# Designing a nanobody against a DUF448 domain-containing protein

Target, the DUF448 domain-containing protein from Arsenicicoccus cauae: MGQSGPATTASSSAPGPSRTCVGCRGVGDRAALLRVVAEPDERGSLHVVPDPRRRRAGRGAWLHPDPACLDLAVRRKAFGRALRAEVTTDVAALRAWVESEHDRS

Starting nanobody, numbered sequentially along its chain: QVQLVESGGGLVQAGGSLRLSCAASGSFSSPIYMGWYRQAPGKQRELVAVISGDGIIAYADSVEGRSTISSDNAKNTVYLQLSSLKPEDTAVYYCNARFRDSGNPGTTYDYWGQGTQVTVSS

In silico complex, binder last:
Amino acid sequence: MGQSGPATTASSSAPGPSRTCVGCRGVGDRAALLRVVAEPDERGSLHVVPDPRRRRAGRGAWLHPDPACLDLAVRRKAFGRALRAEVTTDVAALRAWVESEHDRS
Amino acid sequence: QVQLVESGGGLVQAGGSLRLSCAASGSFSSPIYMGWYRQAPGKQRELVAVISGDGIIAYADSVEGRSTISSDNAKNTVYLQLSSLKPEDTAVYYCNARFRDSGNPGTTYDYWGQGTQVTVSS
């Protein structure tokens, strides 16, 4: 329910730049998609992290901020391909962000 | 316009099984994905399972090994088989689907069903 979100939007590709979601492979307005990047942890392992302010350096990928698109992206192994990086399969931080954002909207 | 209609919920004893169905109707192309979320009282809504149009399947950890999602593409229907049910599985289960816009195939829309109650008694 709820904000839940039947964001049935009239959003077409027209008013701004568009990007393809790496989870569902649908096109969406960049403004509505979450940018993600690969970042090293203390031990040098690359993790996919959310970049909602679009300030993190490096190559980015784009994801609808919902759990379905996240889990499809994980199953497709899409983050490594899109980021051109060997990222870990541990997306716990990204999941926590996505679940928090999805619940609000 | 798309409508999603869930069925198959109800009351079941712990250890039992249920099969939920979600049929999509209306004017649409093939779904990009269909899946299930659930929300227990006092908890956040959580993804249970999703299947994409090209056959990629993901399950939440909480139901992996106890659930199976499948689709009948000819009927635009998705099924969720839940087994070894626990009282913790008690929730309203919602069907969710993403479809391409018929006029602009790069654009997608999400749709939600109204939910079906699953109650697992101990």

All structures and binding outcomes here are computational predictions rather than measurements.

## Trial 1: Y33→E, D54→F, Y109→K, Y111→H

Q: Is this variant a predicted improvement or regression over the starting design?

A: A large regression, with no reliable binding pose. The binder loses Y33 (CDR1), which rests against target C24, A68 and L72, and D54 (CDR2), which forms a salt bridge with target R76. Either loss could matter. Its CDR3 residues Y109 and Y111 have no stable contacts to lose.

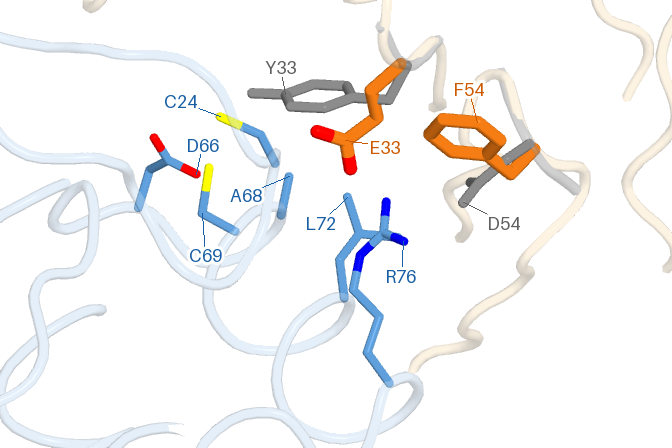
Y33→E and D54→F overlaid on the earlier pose, with old side chains gray, new ones orange and target residues, including C24, L72 and R76, blue. The close-ups each come from a single predicted structure, whose polar contacts are dashed; the text follows the consensus of the predictions, so the two can differ.

## Trial 2: S52→M

Q: Would S52→M be expected to cost the binder its grip?

A: Yes, it loosens sharply, and no dependable pose emerges. The small CDR2 serine sits against L72 in a target helix, where methionine probably lacks room.

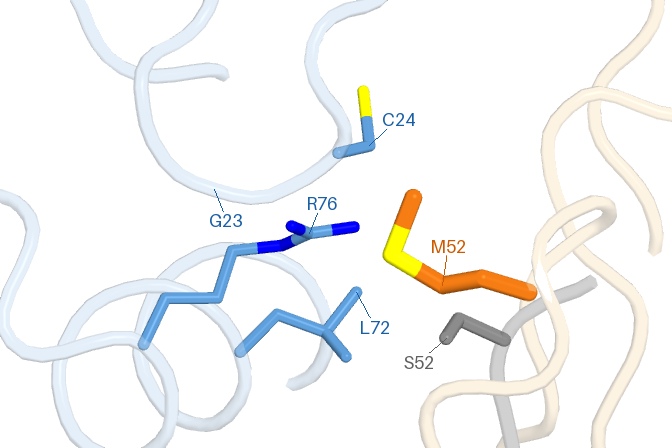
S52→M near target C24, L72 and R76.

## Trial 3: T108→S

Q: Does the T108→S variant hold the modelled target more tightly?

A: Seemingly yes, and it becomes the best design so far. Both residues at this CDR3 position only graze target V27 and H64, so the contacts do not explain the gain.

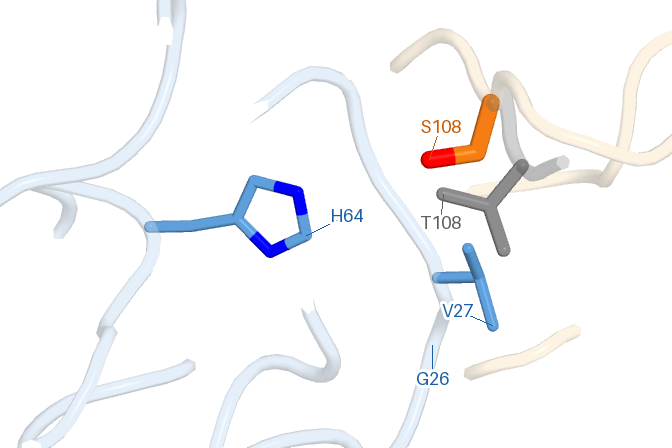
T108→S near target V27 and H64.

## Trial 4: A58→L

Q: Is A58→L a predicted improvement or regression over the best design so far?

A: A large regression. In CDR2, alanine touches target D71, while leucine also reaches L72 and R75. However, binder L47 and V50 lose target A68, and V50 loses L72. The extra bulk may prop the surfaces apart.

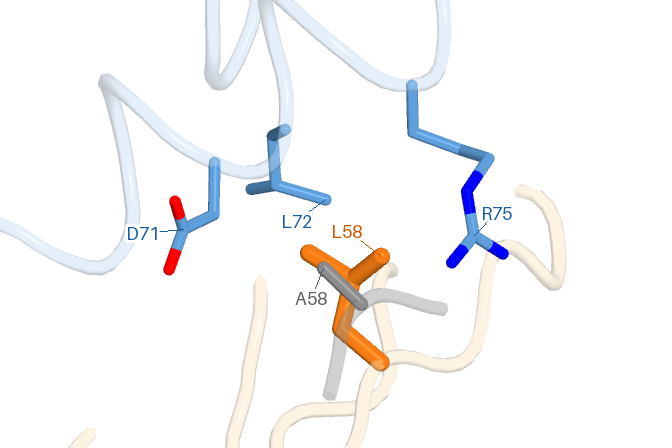
A58→L beside target D71, L72 and R75.

## Trial 5: R100→Q

Q: If the R100→Q variant were made, would its grip be expected to weaken?

A: No, it would tighten, and the mutation is kept. The CDR3 arginine has no lasting contact, whereas glutamine hydrogen-bonds to the backbone of target V27. Its shorter, neutral side chain may suit this strand better.

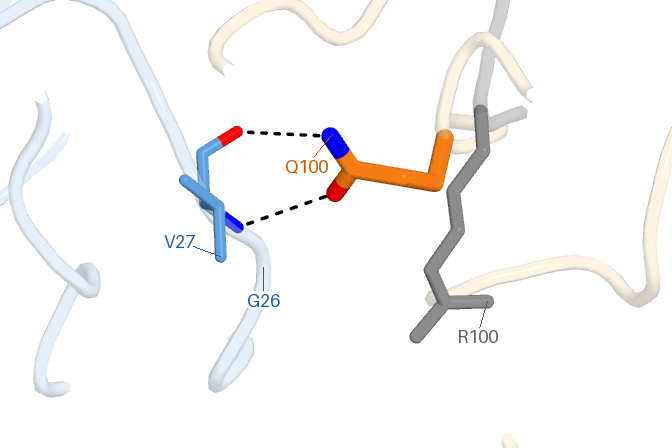
R100→Q near target G26 and V27.

## Trial 6: I32→T, D54→E, G106→R, D110→N

Q: Is this variant predicted to hold on more tightly?

A: Seemingly not; its grip loosens. Binder E54 keeps the salt bridge to target R76, R106 adds one to target D29, and N110 replaces a like-charge encounter with target D66 by a hydrogen bond. But binder position 32 loses target G26, and binder Y33 trades target C24 and L72 for D66. Lost nonpolar contact may outweigh the polar gains.

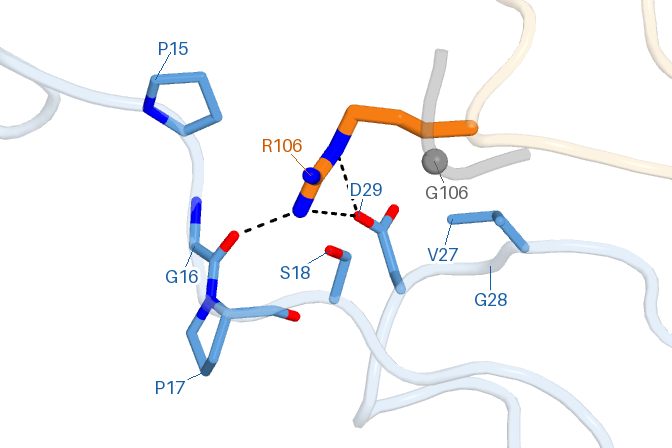
G106→R near target G16, S18 and D29.

## Trial 7: Y33→F, V50→M, S52→T, I57→N

Q: Do the predictions make this combination an improvement or a regression?

A: A large regression, leaving the pose uncertain. Binder Y33, V50 and S52 all meet target L72, while I57 hydrogen-bonds through its backbone to target R75. Enlarging positions 50 and 52 may crowd the helix, though no mutation is isolated.

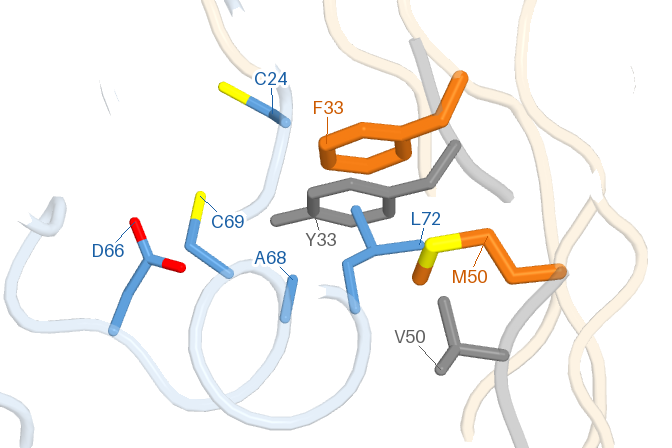
Y33→F and V50→M near target C24, A68 and L72.

## Trial 8: G106→V

Q: Would G106→V loosen the predicted grip?

A: No, it stays about the same, and glycine is retained. This CDR3 position exchanges a backbone hydrogen bond with target D29 for contact with target S18, suggesting that the bond is replaceable.

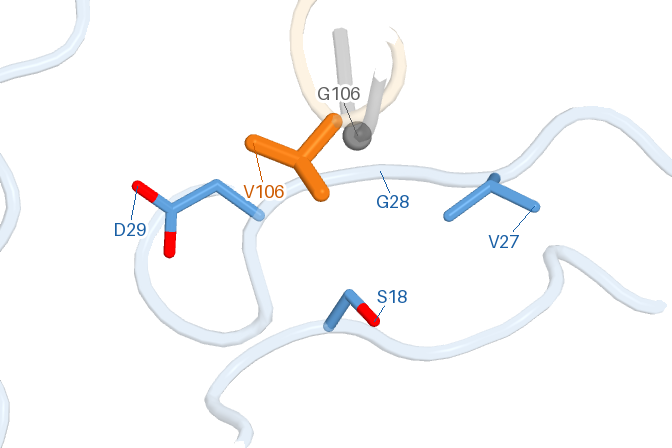
G106→V near target S18 and D29.

## Trial 9: D54→A

Q: Does the D54→A variant hold on more tightly in the prediction?

A: Seemingly not; its grip loosens greatly, with no trustworthy pose. Alanine cannot form the salt bridge to target R76, which points to that charge pair as an anchor.

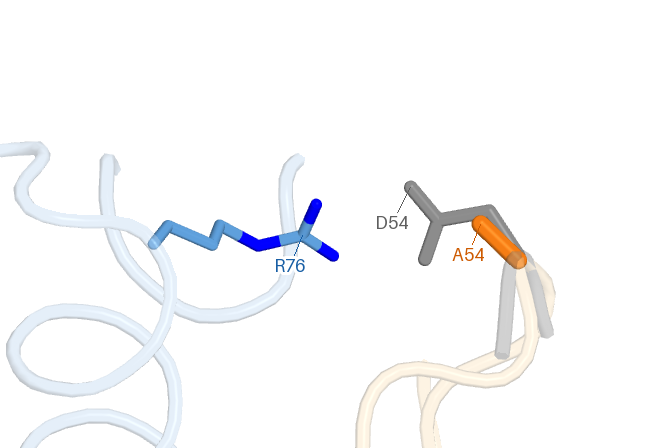
D54→A overlaid on the earlier pose beside target R76.

## Trial 10: Y33→G

Q: For computed binding, is Y33→G an improvement or a regression?

A: A large regression, without a convincing pose. The binder's ring lies against target C24, A68, C69 and L72. Glycine probably leaves this largely nonpolar patch uncovered and makes CDR1 more flexible.

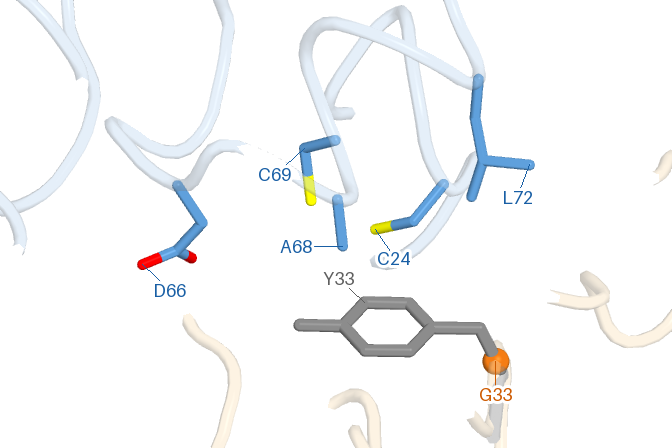
Y33→G overlaid on the earlier pose near target C24, A68, C69 and L72.

## Trial 11: Q100→S, S102→P, T107→I, S108→T

Q: Would this CDR3 variant be expected to lose grip?

A: Yes, it would loosen. Binder position 100 loses its hydrogen bond to target V27, position 107 stops brushing V27, and position 102 still has no steady partner. S108→T also undoes an earlier gain, so several causes are plausible.

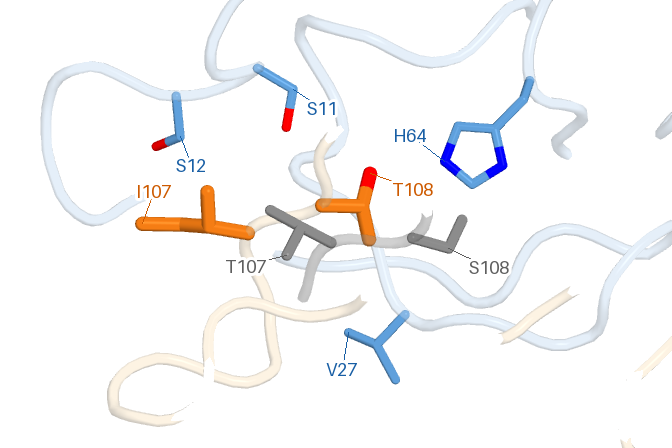
S108→T and T107→I with target S11, S12, V27 and H64.

## Trial 12: I32→V, Y33→F, P105→S, Y109→V

Q: Is a tighter hold predicted for this variant?

A: Seemingly yes, and all these mutations carry forward. Binder V32 still meets target C24 and G26, and F33 keeps C24, A68 and L72, though not C69. Binder positions 105 and 109 have no steady contacts before or after.

Elsewhere, binder T107 gains target G28 and S108 hydrogen-bonds to the backbone of V27. Binder Q100 and G106 lose their hydrogen bonds, and W112 loses target H102. CDR3 may sit better along the strand, but no single mutation can take the credit.

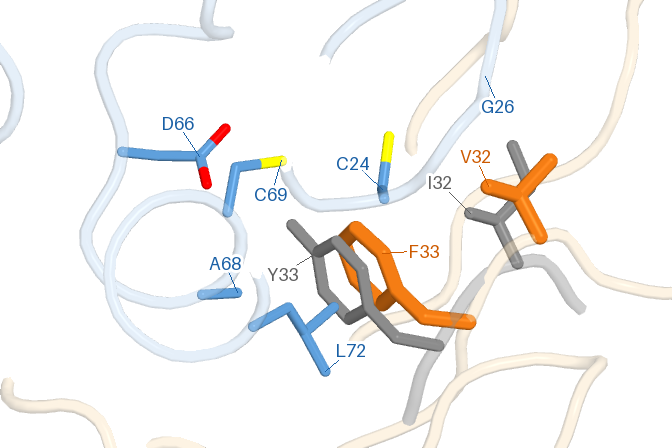
Y33→F and I32→V near target C24, G26, A68 and L72.

## Trial 13: S52→T, I56→V, G106→D, S108→R

Q: Is this variant a modelled improvement or regression over the best design so far?

A: A large regression, and the pose moves. Binder position 52 loses a hydrogen bond to target R76, position 56 loses R75, and positions 106 and 108 leave V27. Binder V32, F33 and R98 also shed contacts. Both the helix and the strand seem less well held.

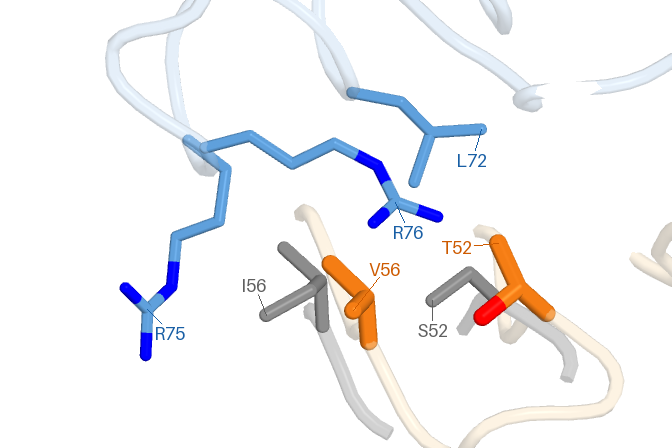
I56→V and S52→T beside target L72, R75 and R76.

## Trial 14: I56→W

Q: Would I56→W weaken the computed grip?

A: Yes, severely, and no credible pose remains. The CDR2 isoleucine nestles against target L72, R75 and R76, whose arginine stems offer nonpolar surface. Tryptophan is probably too large for that space.

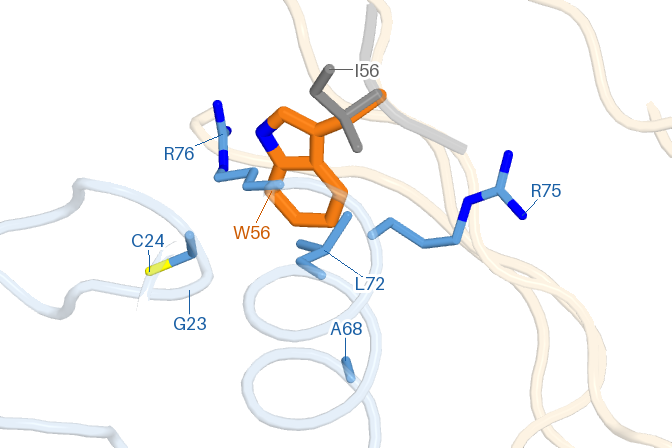
I56→W overlaid on the earlier pose near target L72, R75 and R76.

## Trial 15: I57→Q

Q: Is the I57→Q variant expected to hold on more tightly?

A: Seemingly not; its grip stays similar, and isoleucine remains. Both residues hydrogen-bond to target R75 through their backbone, which likely explains why the side chain matters little.

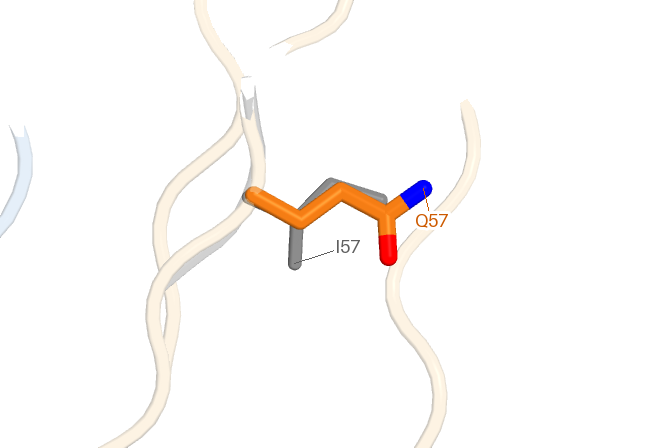
I57→Q, with no target residue close enough to be drawn.

## Trial 16: D54→N

Q: Is D54→N an improvement or a regression in predicted binding?

A: A large regression. Asparagine resembles aspartate in shape but is neutral, and the salt bridge to target R76 dwindles to a faint contact. Together with D54→A, this suggests that the charge itself matters.

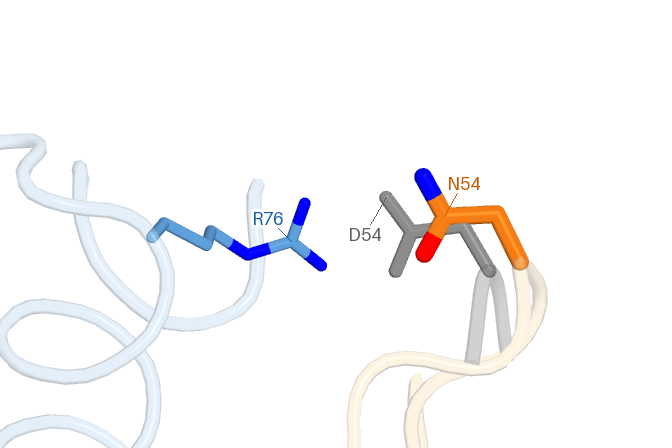
D54→N beside target R76.

## Trial 17: V32→S, I56→T, R98→H, T107→E

Q: If this variant were made, would it be expected to lose grip?

A: Yes, by a wide margin, with no settled pose. Polar side chains replace binder V32 and I56, which meet target C24 and L72 respectively. Binder R98 in CDR3 offers a hydrogen bond to target H64 and a salt bridge to D66, which histidine is unlikely to match. T107→E puts an acid where threonine meets target D29. Any of these could contribute.

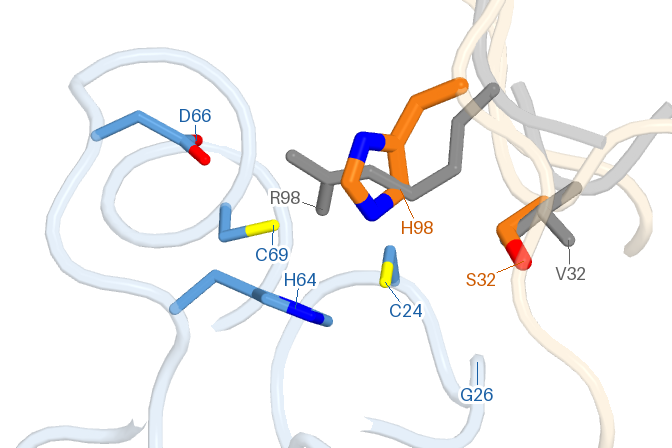
R98→H and V32→S overlaid on the earlier pose near target C24, G26, H64 and D66.

## The final design

The best design overall comes from trial 12 and carries I32→V, Y33→F, R100→Q, P105→S, T108→S and Y109→V. It is predicted to bind far better than the start, with a confidently modelled interface.

Final sequence: QVQLVESGGGLVQAGGSLRLSCAASGSFSSPVFMGWYRQAPGKQRELVAVISGDGIIAYADSVEGRSTISSDNAKNTVYLQLSSLKPEDTAVYYCNARFQDSGNSGTSVDYWGQGTQVTVSS

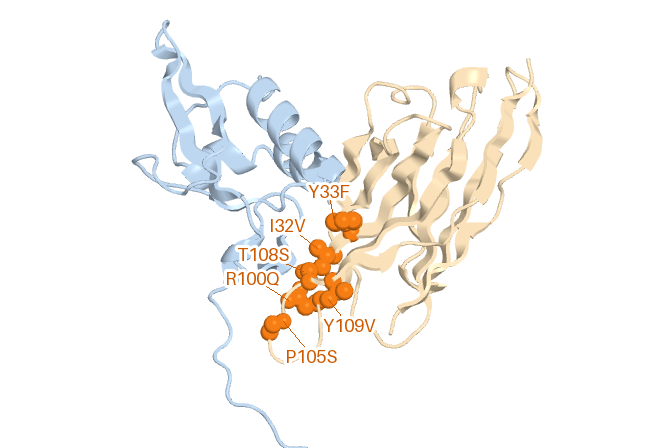
The final complex, with the target pale blue, the binder pale orange and side chains that differ from the start as orange spheres.

## What this target wants from a binder

The predictions favor a close nonpolar fit against target C24, A68 and L72. An aromatic ring at binder position 33 and medium-sized hydrophobic residues at 32, 50 and 56 supply it, with framework Y37 and L47 covering target P67. Binder positions 52 and 58 do best kept small.

They also favor a negative charge at binder position 54, facing target R76. Binder R98 pairs with target D66 and H64, though it is never tested alone. In CDR3, T107 and a small S108 follow the target strand from V27 to D29. Glutamine is preferred to arginine at binder position 100, although its hydrogen bond is absent from the final design. Positions 57 and 106 tolerate the single swaps tried.

The changes to avoid, according to the predictions, are added bulk at binder positions 52, 56 or 58, removing the ring at 33 and neutralizing 54.